Side-chain edits in a minibinder against bacterial 4,5-DOPA dioxygenase extradiol

Target sequence: MPAIFFGHGNPMNALAQNSYTEAWRKIGETVPRPRAVLAVSAHWYIPATAVTAMAEPRTIHDFGGFPQALFEFEYPAPGSPELAARVQDLLKPMEVVGDLRWGLDHGTWSVLCHVFPGADVPVVQLSMDETQPAALHFDLAKRLTPLRDEGVSRAWTEGRSRCSRSKSADSLS

Starting binder, 71 residues: QSPYSNSLMVFANSDEDAAAMEELAAEIARRRKERGDEDDPDANRGVLIILIGDEDVNVELLRAMFEGLEQ

Folding the sequences together gives this model.
Amino acid sequence: MPAIFFGHGNPMNALAQNSYTEAWRKIGETVPRPRAVLAVSAHWYIPATAVTAMAEPRTIHDFGGFPQALFEFEYPAPGSPELAARVQDLLKPMEVVGDLRWGLDHGTWSVLCHVFPGADVPVVQLSMDETQPAALHFDLAKRLTPLRDEGVSRAWTEGRSRCSRSKSADSLS
Amino acid sequence: QSPYSNSLMVFANSDEDAAAMEELAAEIARRRKERGDEDDPDANRGVLIILIGDEDVNVELLRAMFEGLEQ
């Protein structure tokens, strides 16, 4: 499975049709259908490492100053308590909280509603820990790479150098 | 070794970002077609790991995680 870094832009992209949402839809149509999504959102930044462990995550409306239609938007994707437990296991002996109060934040569902519009792929969110440095987050993510590798493998090596390096160098510093 | 070393950073901020997304989608589709093995219903399909940024909010941490996923 590829790993993908999305910039979600405006939350209104959930309701929009433009070149970005079209591209997100095309990615969802072409990526091998995953058994689940693990999403790390800029908007879940807390003093702990946590994963959403509920079977039915709520649609979080974590914004202000937007039309009522956006506050009424629902993305009813299932959770995966099984994936949450697997993440906790892969990160041992690190303490990872099984959270039951978060859900799918607007960064997550504004992208995924175009990538997987049927809301039928299970989604788990993983927090960033505001008490820990970038080096810990690097190591944490490295430990999660086995989740990508289940079902293997040969197809993806040829695209690596073209995609990941140039965008990160140009877009963010 | 990394069997899934293909990764993409994409932002919904410019026409260049949208074009890069479309180019990646086309490349993914071409590789699936050339192999013909993405339609195996019994294959373990893995977990799609995504990072979702909001401009420069926590971008250093998200970037570090993205780089970790490439190892």
């Amino acid at each position: 499975m590829p790993a993908i870094f999305f910039g979600h832009g405006n939350p209104m992209n959930a309701l929009a049709q433009n070149s970005y949402t079209e591209a997100w839809r095309k990615i969802g149509e072409t990526v091998p259908r995953p058994r689940a999504v693990l999403a790390v959102s800029a908007h879940w930044y807390i003093p702990a490492t946590a994963v959403t462990a509920m079977a039915e995550p709520r649609t979080i409306h974590d914004f202000g100053g937007f039309p009522q239609a956006l506050f009424e938007f629902e993305y009813p994707a299932p959770g995966s308590p099984e994936l949450a437990a697997r993440v906790q296991d892969l990160l041992k002996p690190m303490e990872v909280v099984g959270d039951l109060r978060w859900g799918l934040d607007h960064g997550t569902w504004s992208v995924l509603c175009h990538v997987f519009p049927g809301a039928d792929v299970p989604v788990v969110q993983l927090s960033m820990d505001e008490t820990q440095p970038a080096a810990l987050h690097f190591d944490l993510a490295k430990r999660l790479t086995p989740l990508r590798d289940e079902g293997v493998s040969r197809a993806w090596t040829e695209g690596r150098s073209r995609c990941s390096r140039s965008k990160s160098a140009d877009s963010l510093s | 070794q990394s069997p899934y070393s293909n990764s993409l950073m994409v932002f919904a901020n410019s026409d260049e970002d949208a074009a890069a997304m479309e180019e990646l989608a086309a490349e993914i589709a071409r590789r699936r077609k050339e192999r013909g093995d993405e339609d195996d219903p019994d294959a373990n399909r893995g977990v799609l790991i995504i990072l979702i940024g909001d401009e420069d909010v926590n971008v250093e941490l998200l970037r570090a995680m993205f780089e970790g996923l490439e190892q």

The site was a largely hydrophobic surface of strands flanked by helices. The binder's second strand, residues 47 to 53, formed backbone hydrogen bonds with target I4, F6 and H8 on one side and target A36, L38, V40 and A42 on the other. Its first helix lay along target Y20, A23 and I27, and its second against target A134, H137 and A141.

All structures and effects described here were computed, not measured, and rest on a prediction model's assessment of the interface. Each mutant was made from and compared with the best design so far, called the template. Edited positions always belong to the binder.

1. S7L and R63L replaced a first-strand serine with no stable target contact and a second-helix arginine that grazed target F5 and L172. Predicted affinity was essentially unchanged, and neither edit was kept. L63 packed against target F5 and L7 brushed it, but this extra hydrophobic contact apparently added little.

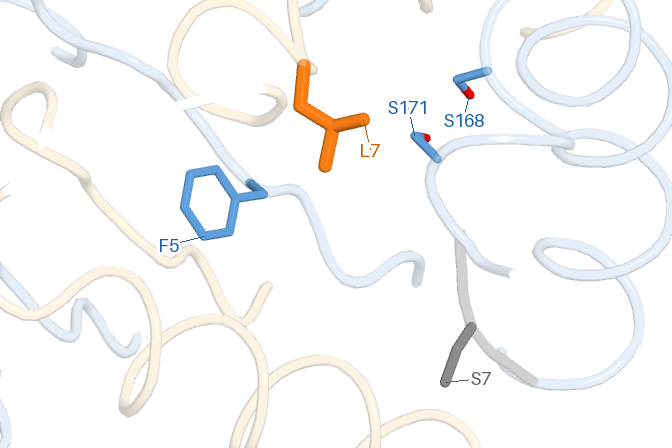
S7L near target F5, S168 and S171, with the old binder laid onto the new pose (old side chain gray, new orange, target residues blue). Only one of the repeated predictions is pictured each time, with dashes for its possible hydrogen bonds; the text follows the consensus of the predictions, so the two can differ.

2. A64I enlarged a second-helix alanine resting on target A134, and E70Q neutralized a glutamate at the fringe of target R148 and R160. The pair was predicted to be harmless, and the template stood. I64 also reached target F138, suggesting spare room with little reward for filling it.

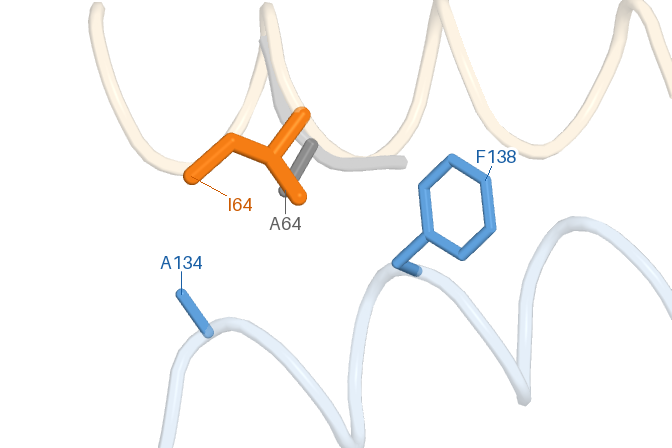
A64I beside target A134 and F138.

3. P3Y and N58Y altered two loop residues, of which only N58 touched the target, at Y45 and M128. Predicted affinity held level, leaving the template as it was. Y3 found no lasting partner. Y58 added target A42, but binder D54 lost its hydrogen bond to target H43, so gains and losses may have cancelled.

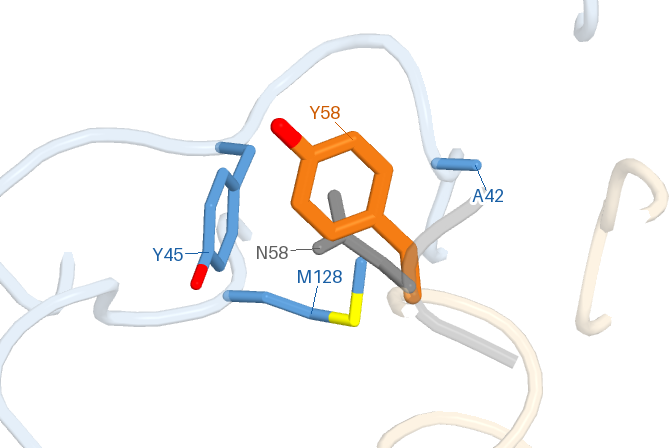
N58Y among target A42, Y45 and M128.

4. R35E reversed the charge of a first-helix residue hydrogen-bonded to the backbone of target A155, while L51F enlarged a second-strand residue packed against target F5 and V40. The mutant was predicted to bind about as tightly and was set aside. E35 lost contact, whereas F51 kept leucine's partners. The arginine's bond appeared dispensable in this combination.

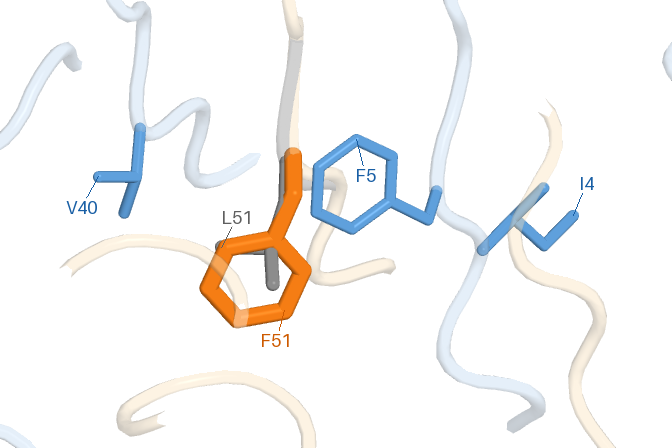
L51F beside target I4, F5 and V40.

5. I49V shortened a second-strand side chain that touched target L144 and R148. The edit was predicted to be harmless, though it was not adopted. Valine gave up that packing but kept the backbone hydrogen bond to target I4, so strand pairing probably mattered more here than the extra carbon.

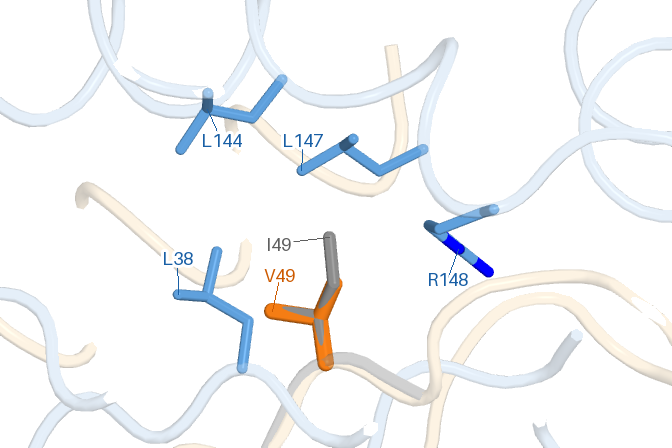
I49V near target L38, L144, L147 and R148.

6. P3L changed the unengaged loop proline, and L8H a first-strand leucine in slight contact with target F5. Predicted affinity hardly moved, and both edits were dropped. L3 stayed free, while binder H8 formed a backbone hydrogen bond with target F5. Packing lost elsewhere on target I4 may have offset it.

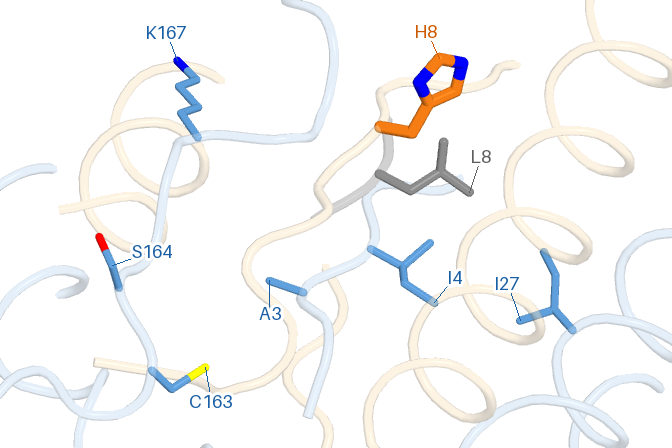
L8H near target A3, I4, I27 and C163.

7. N13D put a negative charge on a loop residue that skimmed target G9 and Y20. Predicted affinity stayed similar, and the template was retained. D13 made a hydrogen bond to target Y20 through its backbone, an interaction unlikely to need the new charge.

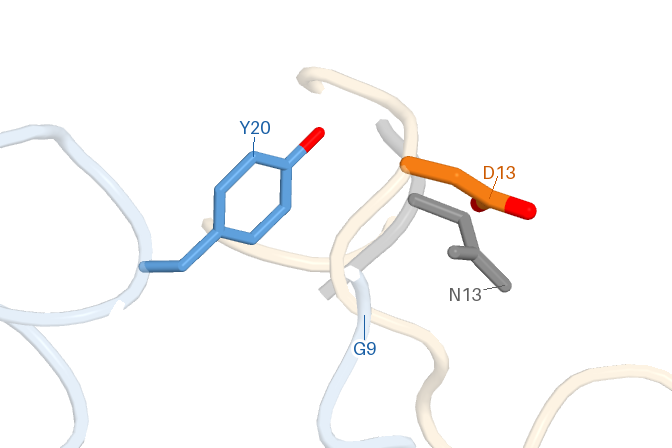
N13D beside target G9 and Y20.

8. E16D shortened a first-helix glutamate that had no persistent target partner. The edit was predicted to be neutral and was not kept. Aspartate had no partner either, as might be expected for a conservative change away from the interface.

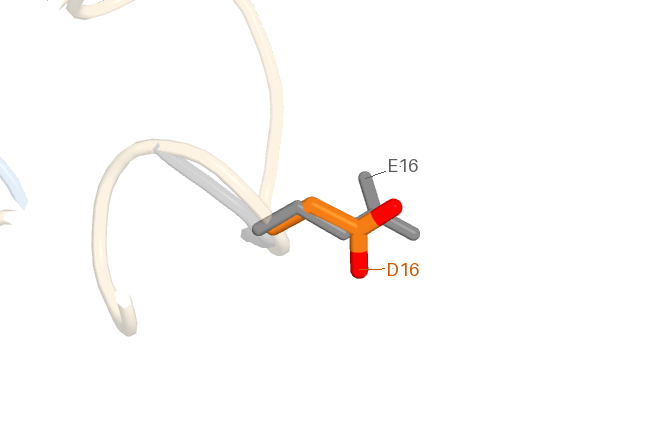
E16D, with no target residue close enough to draw.

9. A18V enlarged a first-helix alanine lying on target S19 and Y20, and I49V again trimmed the residue against target L144 and R148. Predicted affinity rose, and this mutant became the template. The pose shifted: V18 kept alanine's partners, V49 kept its backbone bond, and binder S7 engaged target A3. Since I49V alone had been neutral, A18V was probably responsible, by itself or jointly with I49V, perhaps because its greater bulk reseated the helix.

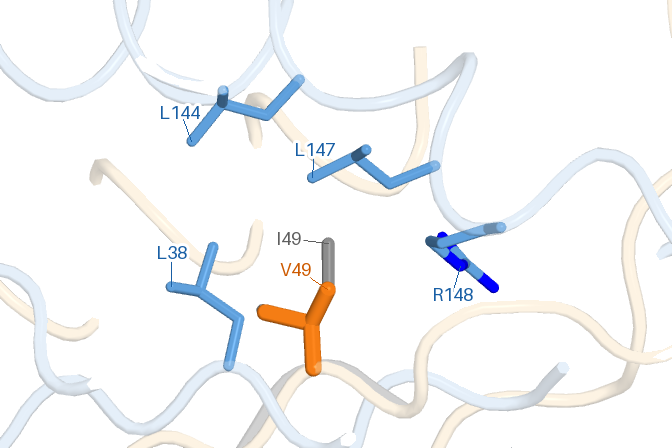
I49V in the double mutant, near target L38, L144, L147 and R148.

10. M9H placed a polar ring in the first strand, where methionine packed against target F5. Predicted affinity showed no clear change, so methionine stayed. Histidine only grazed that phenylalanine, but binder F66 gained contact with it, possibly compensating.

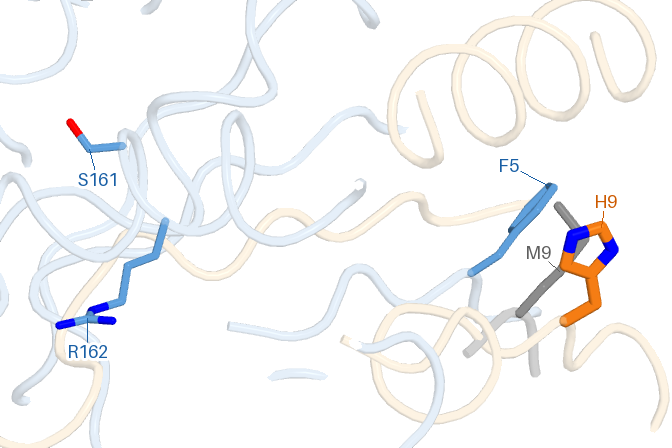
M9H near target F5, S161 and R162.

11. L24F introduced an aromatic ring at a first-helix position touching target I4. The mutant was predicted to bind more tightly and became the template. F24 covered target P2 as well as I4, while binder L8 and V10 gained packing on target I4 and F6, respectively. The larger side chain probably filled hydrophobic space and helped seat the first strand.

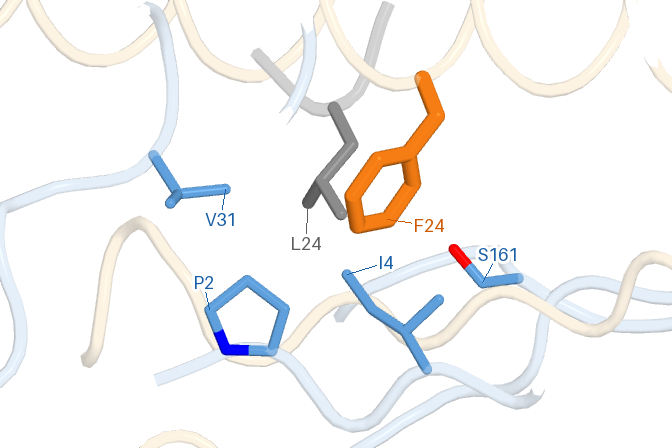
L24F among target P2, I4, V31 and S161.

12. L8M replaced a leucine that packed against target I4 and paired through its backbone with target A3 and F5. The edit was predicted to be harmless but was not carried forward. Methionine lost the packing and preserved the pairing, which suggested that the backbone did most of the work here.

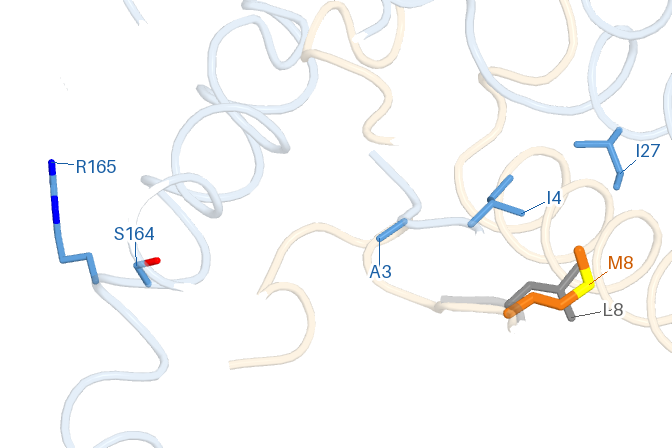
L8M near target A3, I4, I27 and S164.

13. Y4V removed a loop aromatic from target P32, and M21I changed a first-helix methionine touching target A23, W24 and I27. Predicted affinity fell, and the template stood. V4 made no stable contact, and I21 no longer reached target W24. Shorter reach at either position could explain the decline, but the edits were not tested separately.

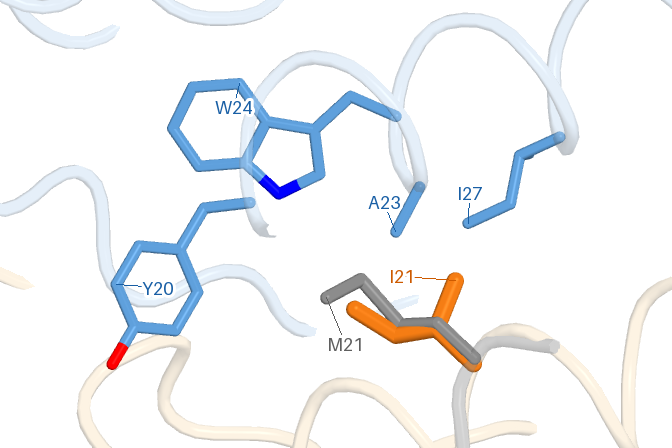
M21I beside target Y20, A23, W24 and I27.

14. Y4M replaced the same tyrosine on target P32, while N13L made the loop residue bordering target Y20 hydrophobic. Predicted affinity decreased sharply, and the mutant was discarded. The pose shifted, with M4 on target F5 and L13 on target A3 and R148. Binder L8 and V10 lost backbone hydrogen bonds to the target strand around F5. This disrupted pairing was the likely cause, although neither edit could be singled out.

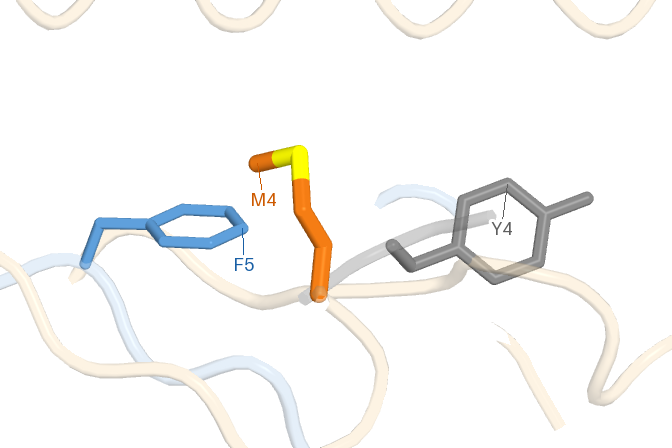
Y4M beside target F5, with the old binder laid onto the new pose.

15. N6L changed a loop asparagine in glancing contact with target residues including P2, A3 and R148. L69F enlarged a second-helix leucine packed against target A3 and A141. Predicted affinity increased, and both edits entered the template. L6 formed backbone hydrogen bonds with target A3 and R148 and touched target C163, while F69 packed among target L38, A141 and L144. Extended backbone pairing, a better-filled hydrophobic patch, or both may have helped.

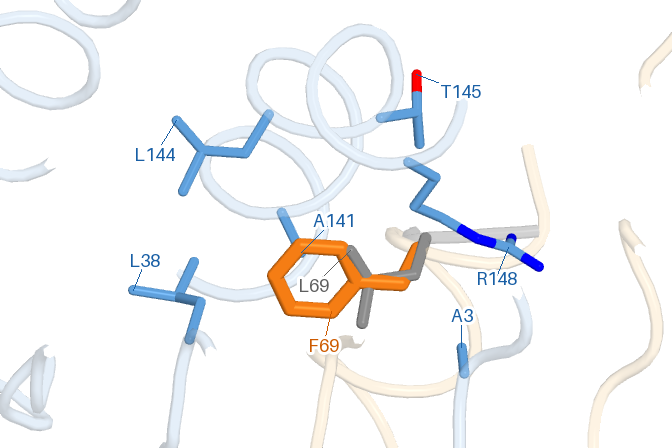
L69F among target A3, L38, A141, L144 and R148.

16. A25M lengthened a first-helix alanine facing target K26, I27 and T30. Predicted affinity remained about the same, and alanine was retained. Methionine met the same partners, so its extra length apparently found nothing useful.

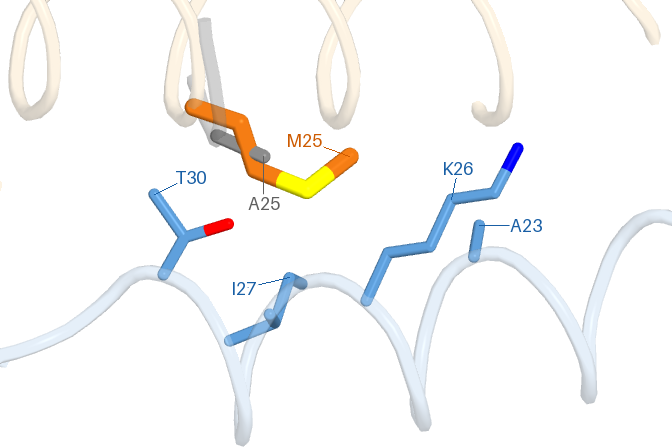
A25M beside target A23, K26, I27 and T30.

17. L51V shortened the second-strand leucine lying against target F5 and V40. The edit was predicted to be helpful and joined the template. V51 released target V40 but kept its other packing and backbone bonds, and neighbouring binder I50 regained target A39 and L112. Phenylalanine here had brought no gain alongside R35E, so valine's beta-branched shape, which suits strands, may have mattered more than bulk.

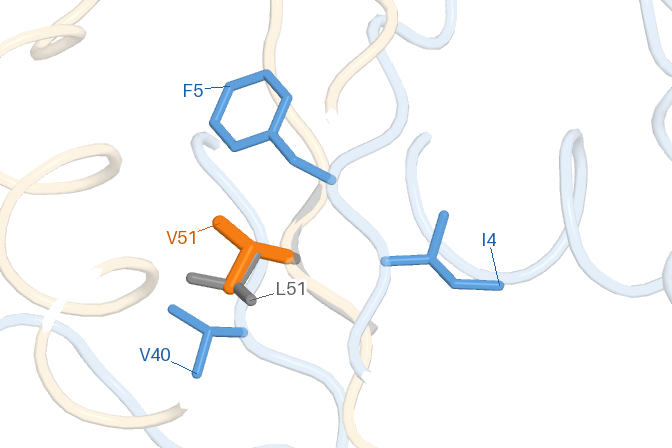
L51V beside target I4, F5 and V40.

18. L6N restored asparagine at a loop position whose backbone bonded to target A3. The mutant was predicted to bind far more weakly, so leucine stayed. N6 kept that bond, and its own contacts did not explain the drop, though binder V10 lost target F6 and binder N44 lost target M1. The reversal supported a role for leucine in this template, without settling what L69F had contributed.

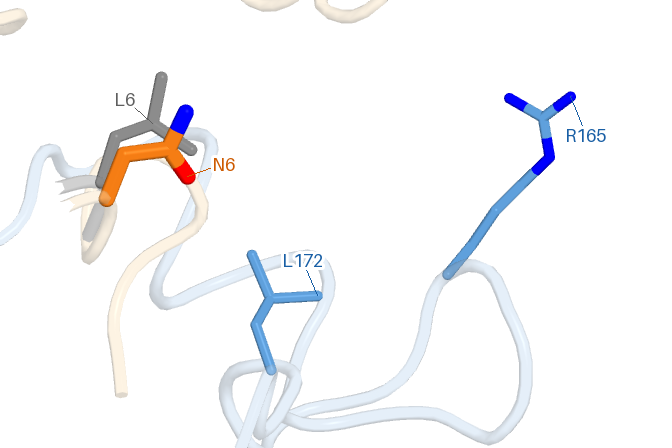
L6N near target R165 and L172.

The best design was mutant 17, which carried N6L, A18V, L24F, I49V, L51V and L69F. Its interface was confidently modelled, and it was predicted to bind far more tightly than the starting binder.

Final sequence: QSPYSLSLMVFANSDEDVAAMEEFAAEIARRRKERGDEDDPDANRGVLVIVIGDEDVNVELLRAMFEGFEQ

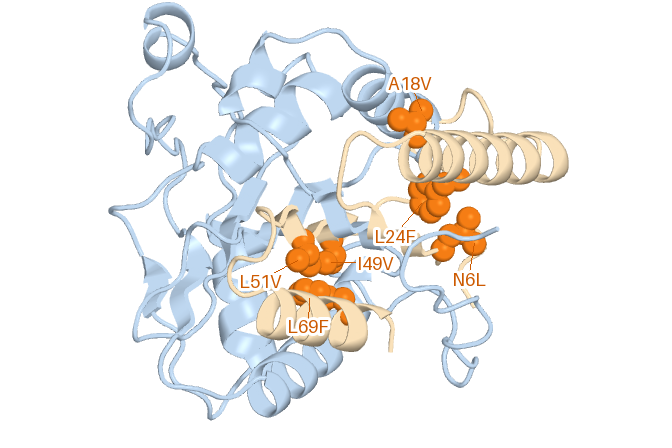
The final complex, with the target pale blue, the binder pale orange and side chains that differ from the start as orange spheres.

Against this target, the predictions favored a binder that paired with the target's strands through residues 6 to 10 and 47 to 53. The second strand carried branched aliphatic side chains, with valine preferred over leucine at 51 and tolerated at 49. Around this core, they favored leucine at 6, phenylalanine at 24 against target P2 and I4, and probably valine at 18 against target S19 and Y20. Binder L61, M65 and F69 formed the second helix's hydrophobic face, although the benefit of F69 was never isolated.

Added bulk at binder positions 25, 58 and 64 brought no predicted gain. The predictions argued against asparagine at 6 and against disturbing the first strand's pairing. More tentatively, since the evidence came from paired edits, they favored keeping tyrosine at 4, a polar residue at 13 and the long reach of methionine at 21.